A minibinder against a CHAP domain-containing protein

The starting design was a 71-residue minibinder that laid three strands and its first helix against a CHAP domain-containing protein from the Bacteroidota/Chlorobiota group. The structures and outcomes here were all computed, so every effect on binding is a prediction rather than a measurement.

Target sequence: MNSRTITLLMRYFWWLLLFFFLPSPLLLGRLVDTAQHYVGIKEEGQNRGYWIEKFQRLVGIPKGSPWCAAFVSWVLEQNKCKNPTTRSGVALKFVNKQSVKAKEVAKGYKKVGRNWLVIWKRGNSYKGHIGIVVNWGKISGETIEGNTGNGDIREGDGIYRKKRDIISTQSFKIEYFTPTEFSK

Starting binder sequence: DNDDDARHAAQRAETLRIARASGSIEEAKRRLKAAAKAKGTDVDLVKEGNNFYLITDDGNIFKITPEQIKQ

Predicted starting complex, target first:
Amino acid sequence: MNSRTITLLMRYFWWLLLFFFLPSPLLLGRLVDTAQHYVGIKEEGQNRGYWIEKFQRLVGIPKGSPWCAAFVSWVLEQNKCKNPTTRSGVALKFVNKQSVKAKEVAKGYKKVGRNWLVIWKRGNSYKGHIGIVVNWGKISGETIEGNTGNGDIREGDGIYRKKRDIISTQSFKIEYFTPTEFSK
Amino acid sequence: DNDDDARHAAQRAETLRIARASGSIEEAKRRLKAAAKAKGTDVDLVKEGNNFYLITDDGNIFKITPEQIKQ
């Protein structure tokens, strides 16, 4: 191999390295950007409507079911998310071995950021709520959530970007955060 | 569910009552830890911004403001 051929191969190699190390446009801002496009969609009846029923069908739950986790599942599926692989109408099924407890985040021992999932729980029940983290500090941050609105955490009327905190005003509280493959 | 919310509200009210009577954050922390110890548990008190947050072993988090501590 002569020196001119080696030089061309090194230039081609550097071009391939740049391509490999550039973030995919489809990976940056992924879950949050997808979810943001749906902000403003409202129910057309209790837990019903064109989009809400698409979310419910994705996860195989009946029309009229609570749909916060169905919406999160839809957003994950639109981005072909492979971690977590969970697609469910049940918010608490998104708690896994990689999840961190909200109290550890509040103490500063764990960090939560963009494209994480945020999960509420009530006691030992299966009752939960879920959203997508836009940004998070220790105590508070911003989220995008389905089946929410003013004042009602589970029985809302649409998809909203919200300010949230982990302060326990009632027994139904933020308890877990789950990373995704798009988390920073 | 109403019973769970009532118990949670009672815990929050007792927390604020203990902190409000204390007069300072150091005394509030001492009283809250002593009350928790009497029940066989512990608490942490953390600061963020101008506010304090009580974190219980069972994962409840209660906001306490400087104004509430001073009464």
């Amino acid at each position: 191999m002569n020196s001119r051929t080696i030089t061309l191969l090194m230039r081609y190699f550097w071009w391939l390295l740049l391509f490999f190390f550039l973030p995919s446009p489809l990976l940056l801002g992924r879950l949050v950007d997808t979810a943001q496009h749906y902000v403003g969609i409202k129910e057309e009846g209790q837990n019903r409507g064109y989009w809400i029923e698409k979310f419910q069908r994705l996860v195989g739950i009946p029309k009229g079911s609570p749909w916060c986790a169905a919406f999160v599942s839809w957003v994950l599926e639109q981005n072909k998310c492979k971690n977590p692989t969970t697609r469910s109408g049940v918010a608490l099924k998104f708690v896994n071995k990689q999840s961190v407890k909200a109290k550890e985040v509040a103490k500063g021992y764990k960090k939560v950021g963009r494209n994480w999932l945020v999960i509420w729980k009530r006691g030992n029940s299966y009752k939960g709520h879920i959203g997508i983290v836009v940004n998070w500090g220790k105590i508070s941050g911003e989220t995008i959530e389905g089946n929410t609105g003013n004042g009602d955490i589970r029985e809302g009327d649409g998809i909203y970007r919200k300010k949230r905190d982990i302060i326990s005003t009632q027994s139904f509280k933020i308890e877990y955060f789950t990373p995704t493959e798009f988390s920073k | 569910d109403n019973d769970d919310d009532a118990r949670h509200a009672a815990q929050r009210a007792e927390t604020l009552r203990i902190a409000r009577a204390s007069g300072s954050i150091e005394e509030a922390k001492r009283r809250l830890k002593a009350a928790a110890k009497a029940k066989g548990t512990d608490v942490d008190l953390v600061k963020e911004g101008n506010n304090f947050y009580l974190i219980t072993d069972d994962g409840n988090i209660f906001k306490i403001t400087p104004e509430q501590i001073k009464q």

Residues numbered above 100 belong to the target, and the others to the binder. The binder's third strand paired with a target loop through a backbone hydrogen bond between I61 and S168, while H8 and D5 in its first helix met that loop farther along. In the second strand, Y53 lay against I139 and I167, and I55 against a target helix carrying K103, A106 and K107. Each candidate was built on the incumbent, the best design so far, and compared with it.

The first candidate was I25->E + E48->Y. I25, in the second helix, had no steady target contact, and E48, in the first strand, rested on I139. The pair was predicted to be helpful and became the incumbent. Y48 packed against A106, K138 and I139 and hydrogen-bonded to the A106 backbone, while F62 gained contact with S168. E25 stayed off the interface. A ring plausibly suits this greasy patch better than a carboxylate, though neither mutation was tested alone.

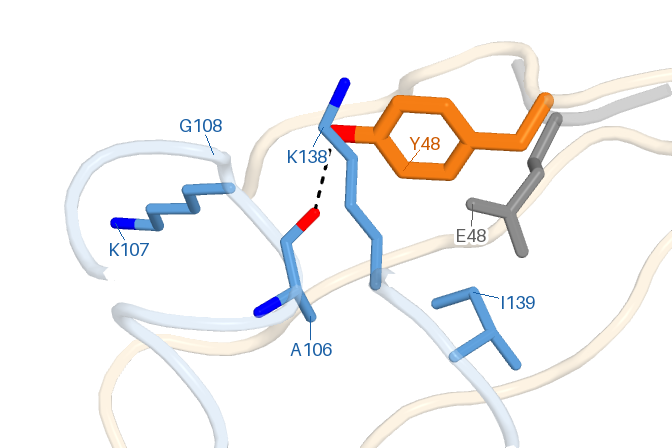
E48->Y beside A106, K138 and I139, with the old side chain gray, the new one orange and target residues blue. Each close-up shows one of several predicted models, with close polar atoms joined by dashes; a bond that most other predictions lack is treated as absent in the text.

Y48->H + I55->V changed that tyrosine and the isoleucine lying on K103, A106 and K107. The combination was predicted to be harmless, without displacing the incumbent. Both smaller residues lost A106 but kept their other neighbors, so contact with A106 appeared dispensable at this stage.

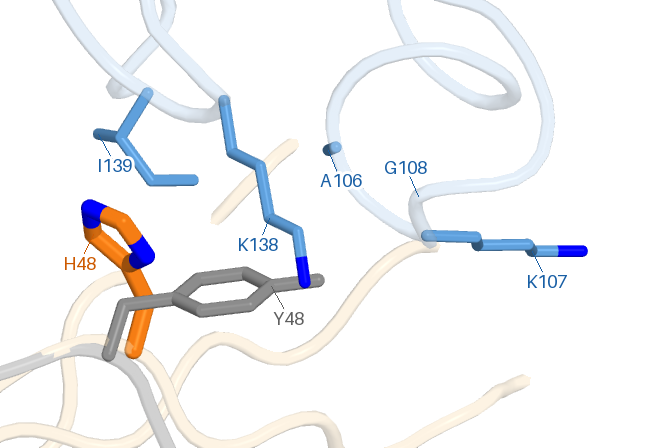
Y48->H with target residues A106, K138 and I139.

Next came D1->F + I61->T. D1 formed a salt bridge with R122, and I61 packed on I166 and I167 beside its backbone pairing. The prediction was that this would be harmful. The binder shifted, F1 found no steady partner, T61 kept only I166, and D5 lost its hydrogen bonds to S171. Removing a charge pair and shrinking a hydrophobic anchor could each have contributed.

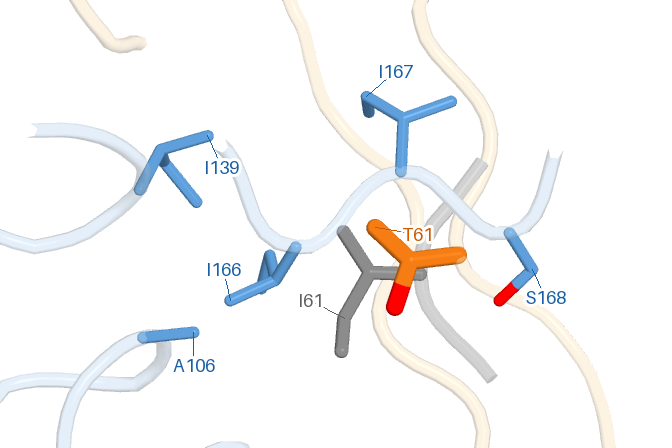
I61->T with target residues I166, I167 and S168.

In V46->A + F62->L, the first-strand valine only grazed A106, and the third-strand phenylalanine leaned on S168. This was predicted to be very harmful. No reliable binding arrangement emerged. Such modest contacts hardly explain that, although F62 may have supported the pairing strand.

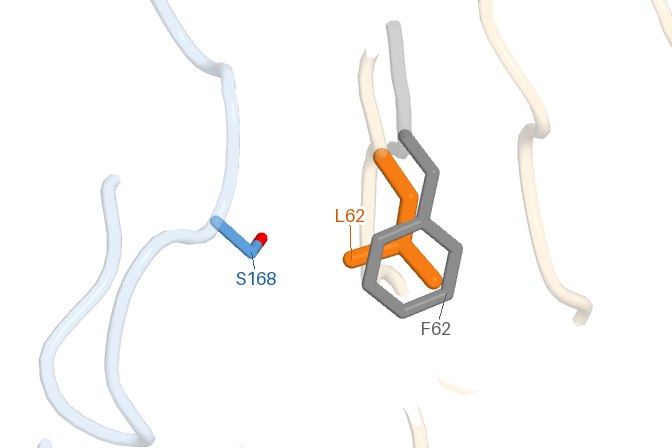
F62->L near target residue S168.

H8->T + I61->L replaced the histidine resting on S168, Q170 and S171, along with the isoleucine at the backbone pairing. The pair was predicted to be severely harmful, and the binder could not be placed with confidence. Threonine offers less surface and favors helices poorly, while leucine lacks the beta branching that suits strands, so either might have been responsible.

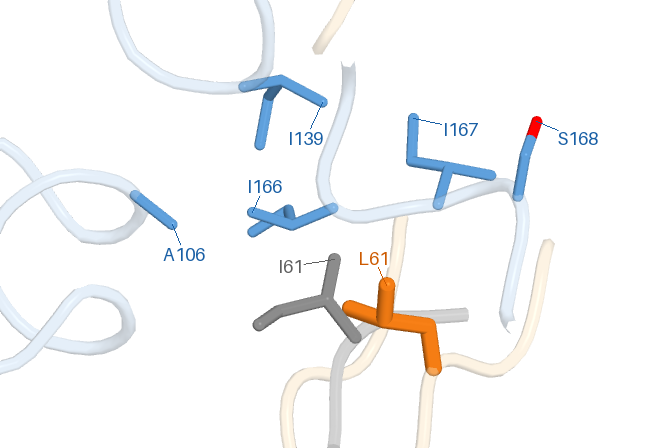
I61->L with target residues I166, I167 and S168.

I55->P + G59->E altered the residue against the target helix and a third-strand glycine that brushed K103, S168 and K173. These mutations were predicted to be very harmful, leaving the complex unresolved. Proline removes a backbone hydrogen-bond donor and may have disrupted the sheet, and glutamate may have lacked room despite the nearby lysines.

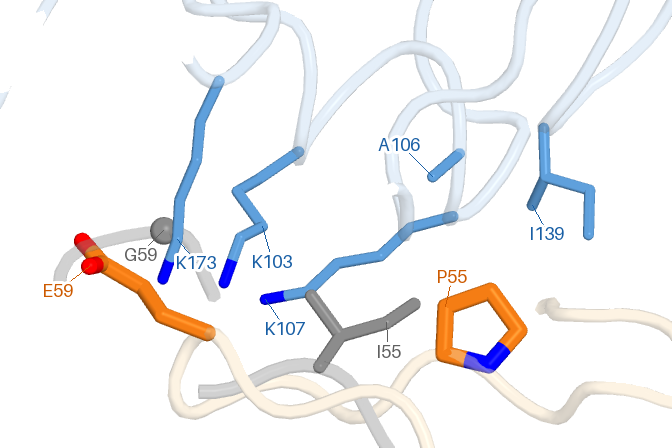
I55->P + G59->E with target residues K103, A106, K107 and K173.

N60->D + I61->L changed neighbors in the third strand. N60 touched S168 and hydrogen-bonded to K173, while I61 lay on I166 and I167. The result was predicted to be strongly harmful, with no dependable docking. Both candidates containing L61 had fared this way, casting suspicion on leucine without isolating it.

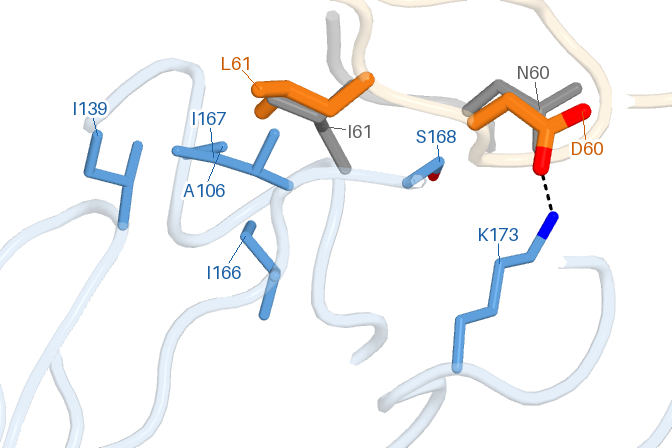
N60->D + I61->L with target residues I166, I167, S168 and K173.

H8->Y + Y53->F exchanged the rings facing the S168 loop and the I139 and I167 patch, respectively. This was predicted to be harmless, and the incumbent stayed. Y8 hydrogen-bonded to the backbone of S168 and T169, while N60 lost its packing on S168. F53 kept both isoleucines, suggesting that the ring mattered more there than the hydroxyl.

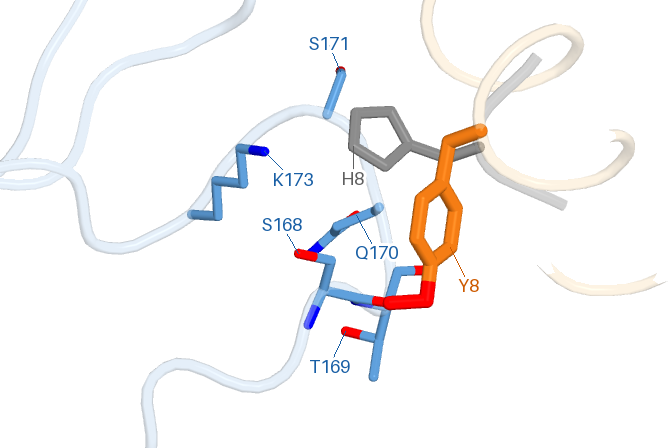
H8->Y with target residues S168, T169, Q170 and S171.

With D1->Q + I55->Y, the mutations fell on the partner of R122 and the residue covering K103, A106 and K107. Together they were predicted to be very harmful. No trustworthy complex was modeled, so the lost charge and the added bulk both remained possible causes.

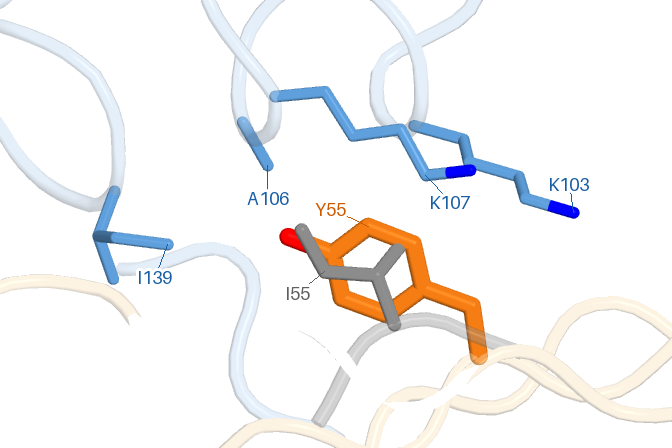
I55->Y with target residues K103, A106 and K107.

H8->L + V46->A revisited the histidine on S168, Q170 and S171 and the valine at the edge of A106. This candidate was predicted to be very helpful, and both mutations entered the new incumbent. L8 packed on S168, T169 and Q170, A46 still only skimmed A106, and I61 now reached A106. Leucine favors helices and offers a nonpolar surface, and alanine may have let the sheet settle closer, but their shares could not be separated. Since A46 was tolerated here, F62->L became the likelier cause of the earlier setback.

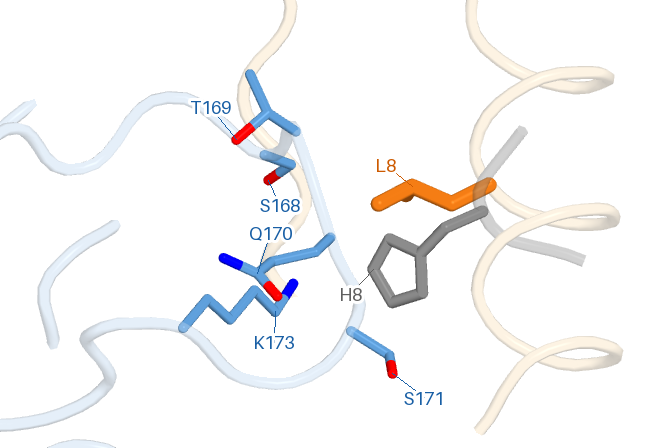
H8->L with target residues S168, T169, Q170 and S171.

Y48->F + N60->D changed the tyrosine bonded to the A106 backbone and the asparagine bonded to K173. The pair was predicted to be very harmful. F48 kept K138 and I139 but lost A106, while D60 formed a salt bridge with K173 and left S168. The new charge pair apparently did not compensate, perhaps because a carboxylate is costly to strip of water.

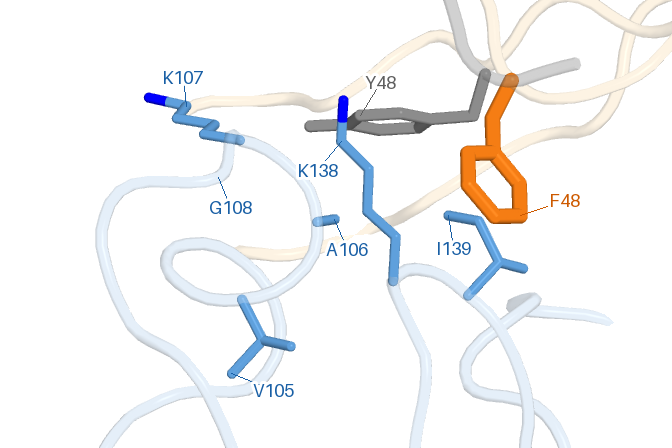
Y48->F with target residues A106, K138 and I139.

I55->Y + K63->V involved the isoleucine on the target helix and a third-strand lysine lying along I167. The effect was predicted to be severely harmful. Y55 hydrogen-bonded to the A106 backbone but lost K103, Y48 and I61 both lost A106, and V63 scarcely reached I167. The larger ring seemed to crowd out its neighbors, though the shortened side chain at 63 may also have mattered.

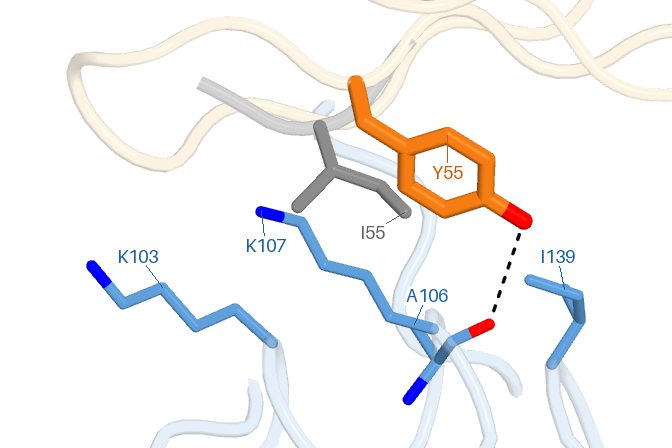
I55->Y with target residues K103, A106 and K107.

D1->S + Y48->L replaced the aspartate paired with R122 and the tyrosine spanning A106, K138 and I139. This was predicted to be strongly harmful. S1 barely reached the target, although D5 took over the salt bridge. L48 held K138 and I139, but both it and I61 lost A106, suggesting a looser fit against the target helix.

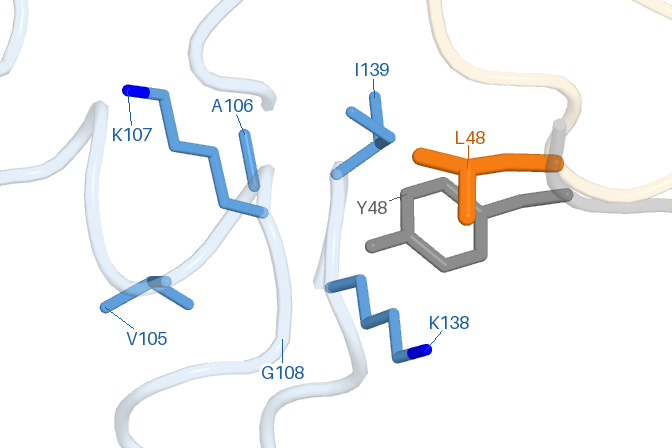
Y48->L with target residues A106, K138 and I139.

In Y53->F + G59->W, the tyrosine sat on I139 and I167, and the glycine's backbone now hydrogen-bonded to K173. The combination was predicted to be very harmful. F53 kept its contacts, while W59 spread over K101, K103, E175 and Y176 and lost the K173 bond. Because F53 had been tolerated before, tryptophan was the likelier cause, despite its added surface.

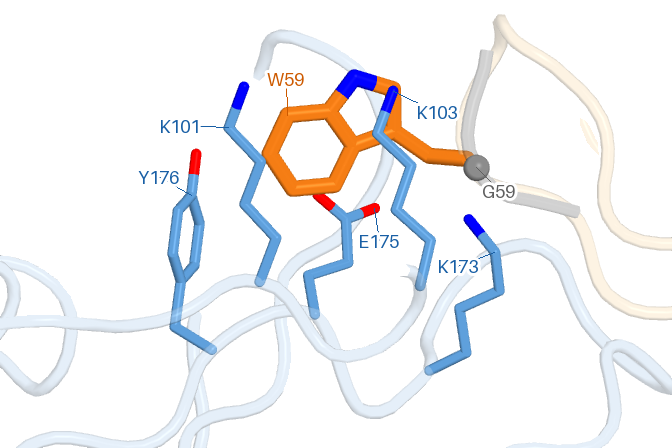
G59->W with target residues K101, K103, K173, E175 and Y176.

Y48->F + I64->F paired removal of the hydroxyl bonded to A106 with a change at a third-strand residue lacking steady target contact. It was predicted to be harmful. F48 again lost A106, F64 stayed off the interface, and I61 picked up A102. The missing hydrogen bond was a plausible cause, though F64 could have altered the binder's own packing.

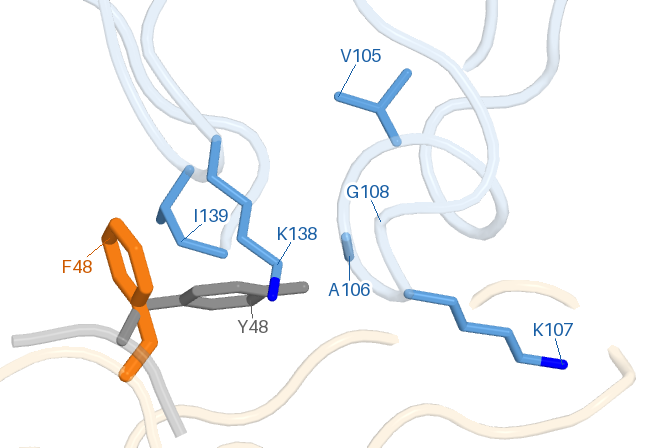
Y48->F with target residues V105, A106, K138 and I139.

Y48->F + I55->Q changed two residues that shared A106, with I55 also covering K103 and K107. These were predicted to be severely harmful, and no convincing placement was found. F48 had docked in other candidates, so a polar glutamine on this nonpolar surface probably added to the damage.

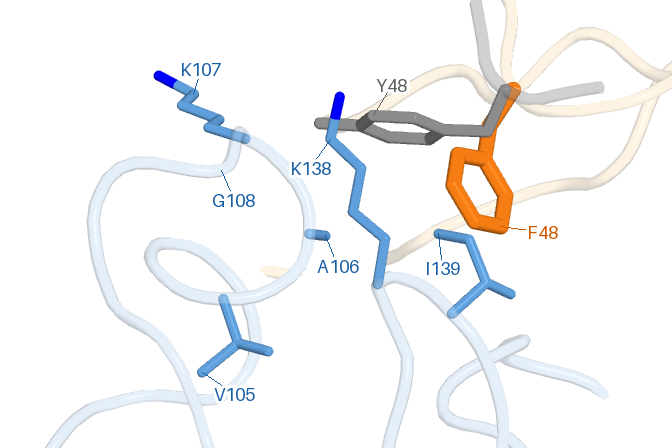
Y48->F with target residues A106, K107, K138 and I139.

L8->F + I61->T replaced the leucine on S168, T169 and Q170 and the isoleucine on A106, I166 and I167. The pair was predicted to be very harmful. F8 kept the same neighbors. T61 preserved the backbone pairing but lost A106 and I167, G59 lost K173, and D57 gained a salt bridge with K107. Backbone pairing apparently could not make up for the lost hydrophobic packing, although F8 may have contributed.

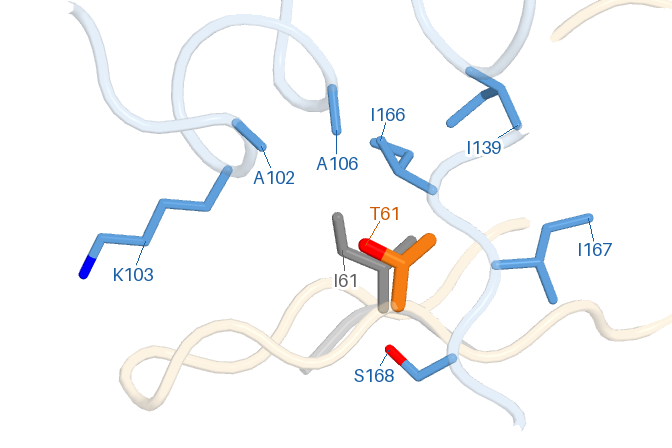
I61->T with target residues A106, I166, I167 and S168.

The best design carried H8->L + I25->E + V46->A + E48->Y. It had a confidently modeled interface and was predicted to bind far better than the start.

Final binder sequence: DNDDDARLAAQRAETLRIARASGSEEEAKRRLKAAAKAKGTDVDLAKYGNNFYLITDDGNIFKITPEQIKQ

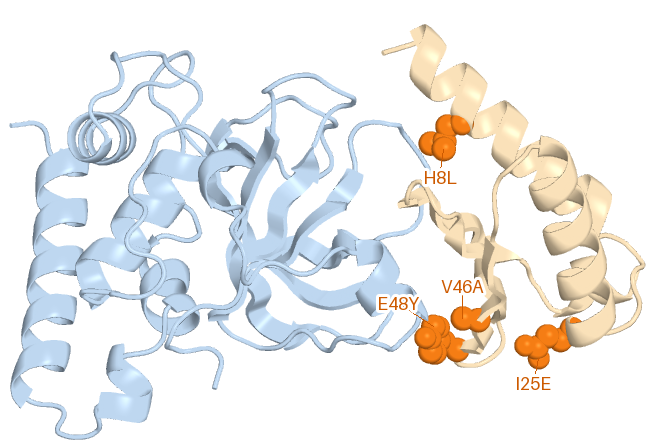
The final complex, with the target pale blue, the binder pale orange and side chains that differ from the start as orange spheres.

Because mutations came in pairs, the preferences at single positions remain inferences. The predictions favored a strand paired with the target's S168, with isoleucine at binder position 61 covering A106, I166 and I167, flanked by G59, N60, F62 and K63. They favored leucine at 8 against the target loop, together with alanine at 46, an aromatic ring at 53, and a compact branched hydrophobe at 55. At 48 they favored tyrosine, which both covered I139 and bonded to the A106 backbone, although histidine was tolerated in an earlier design. They also favored keeping aspartate at 1, opposite R122.

The predictions argued against leucine or threonine at 61, phenylalanine or leucine at 48, tyrosine, proline or glutamine at 55, and large side chains at 59. Acids added near the target's lysines brought no predicted benefit, so close nonpolar packing and backbone hydrogen bonds looked like the better way to engage this site.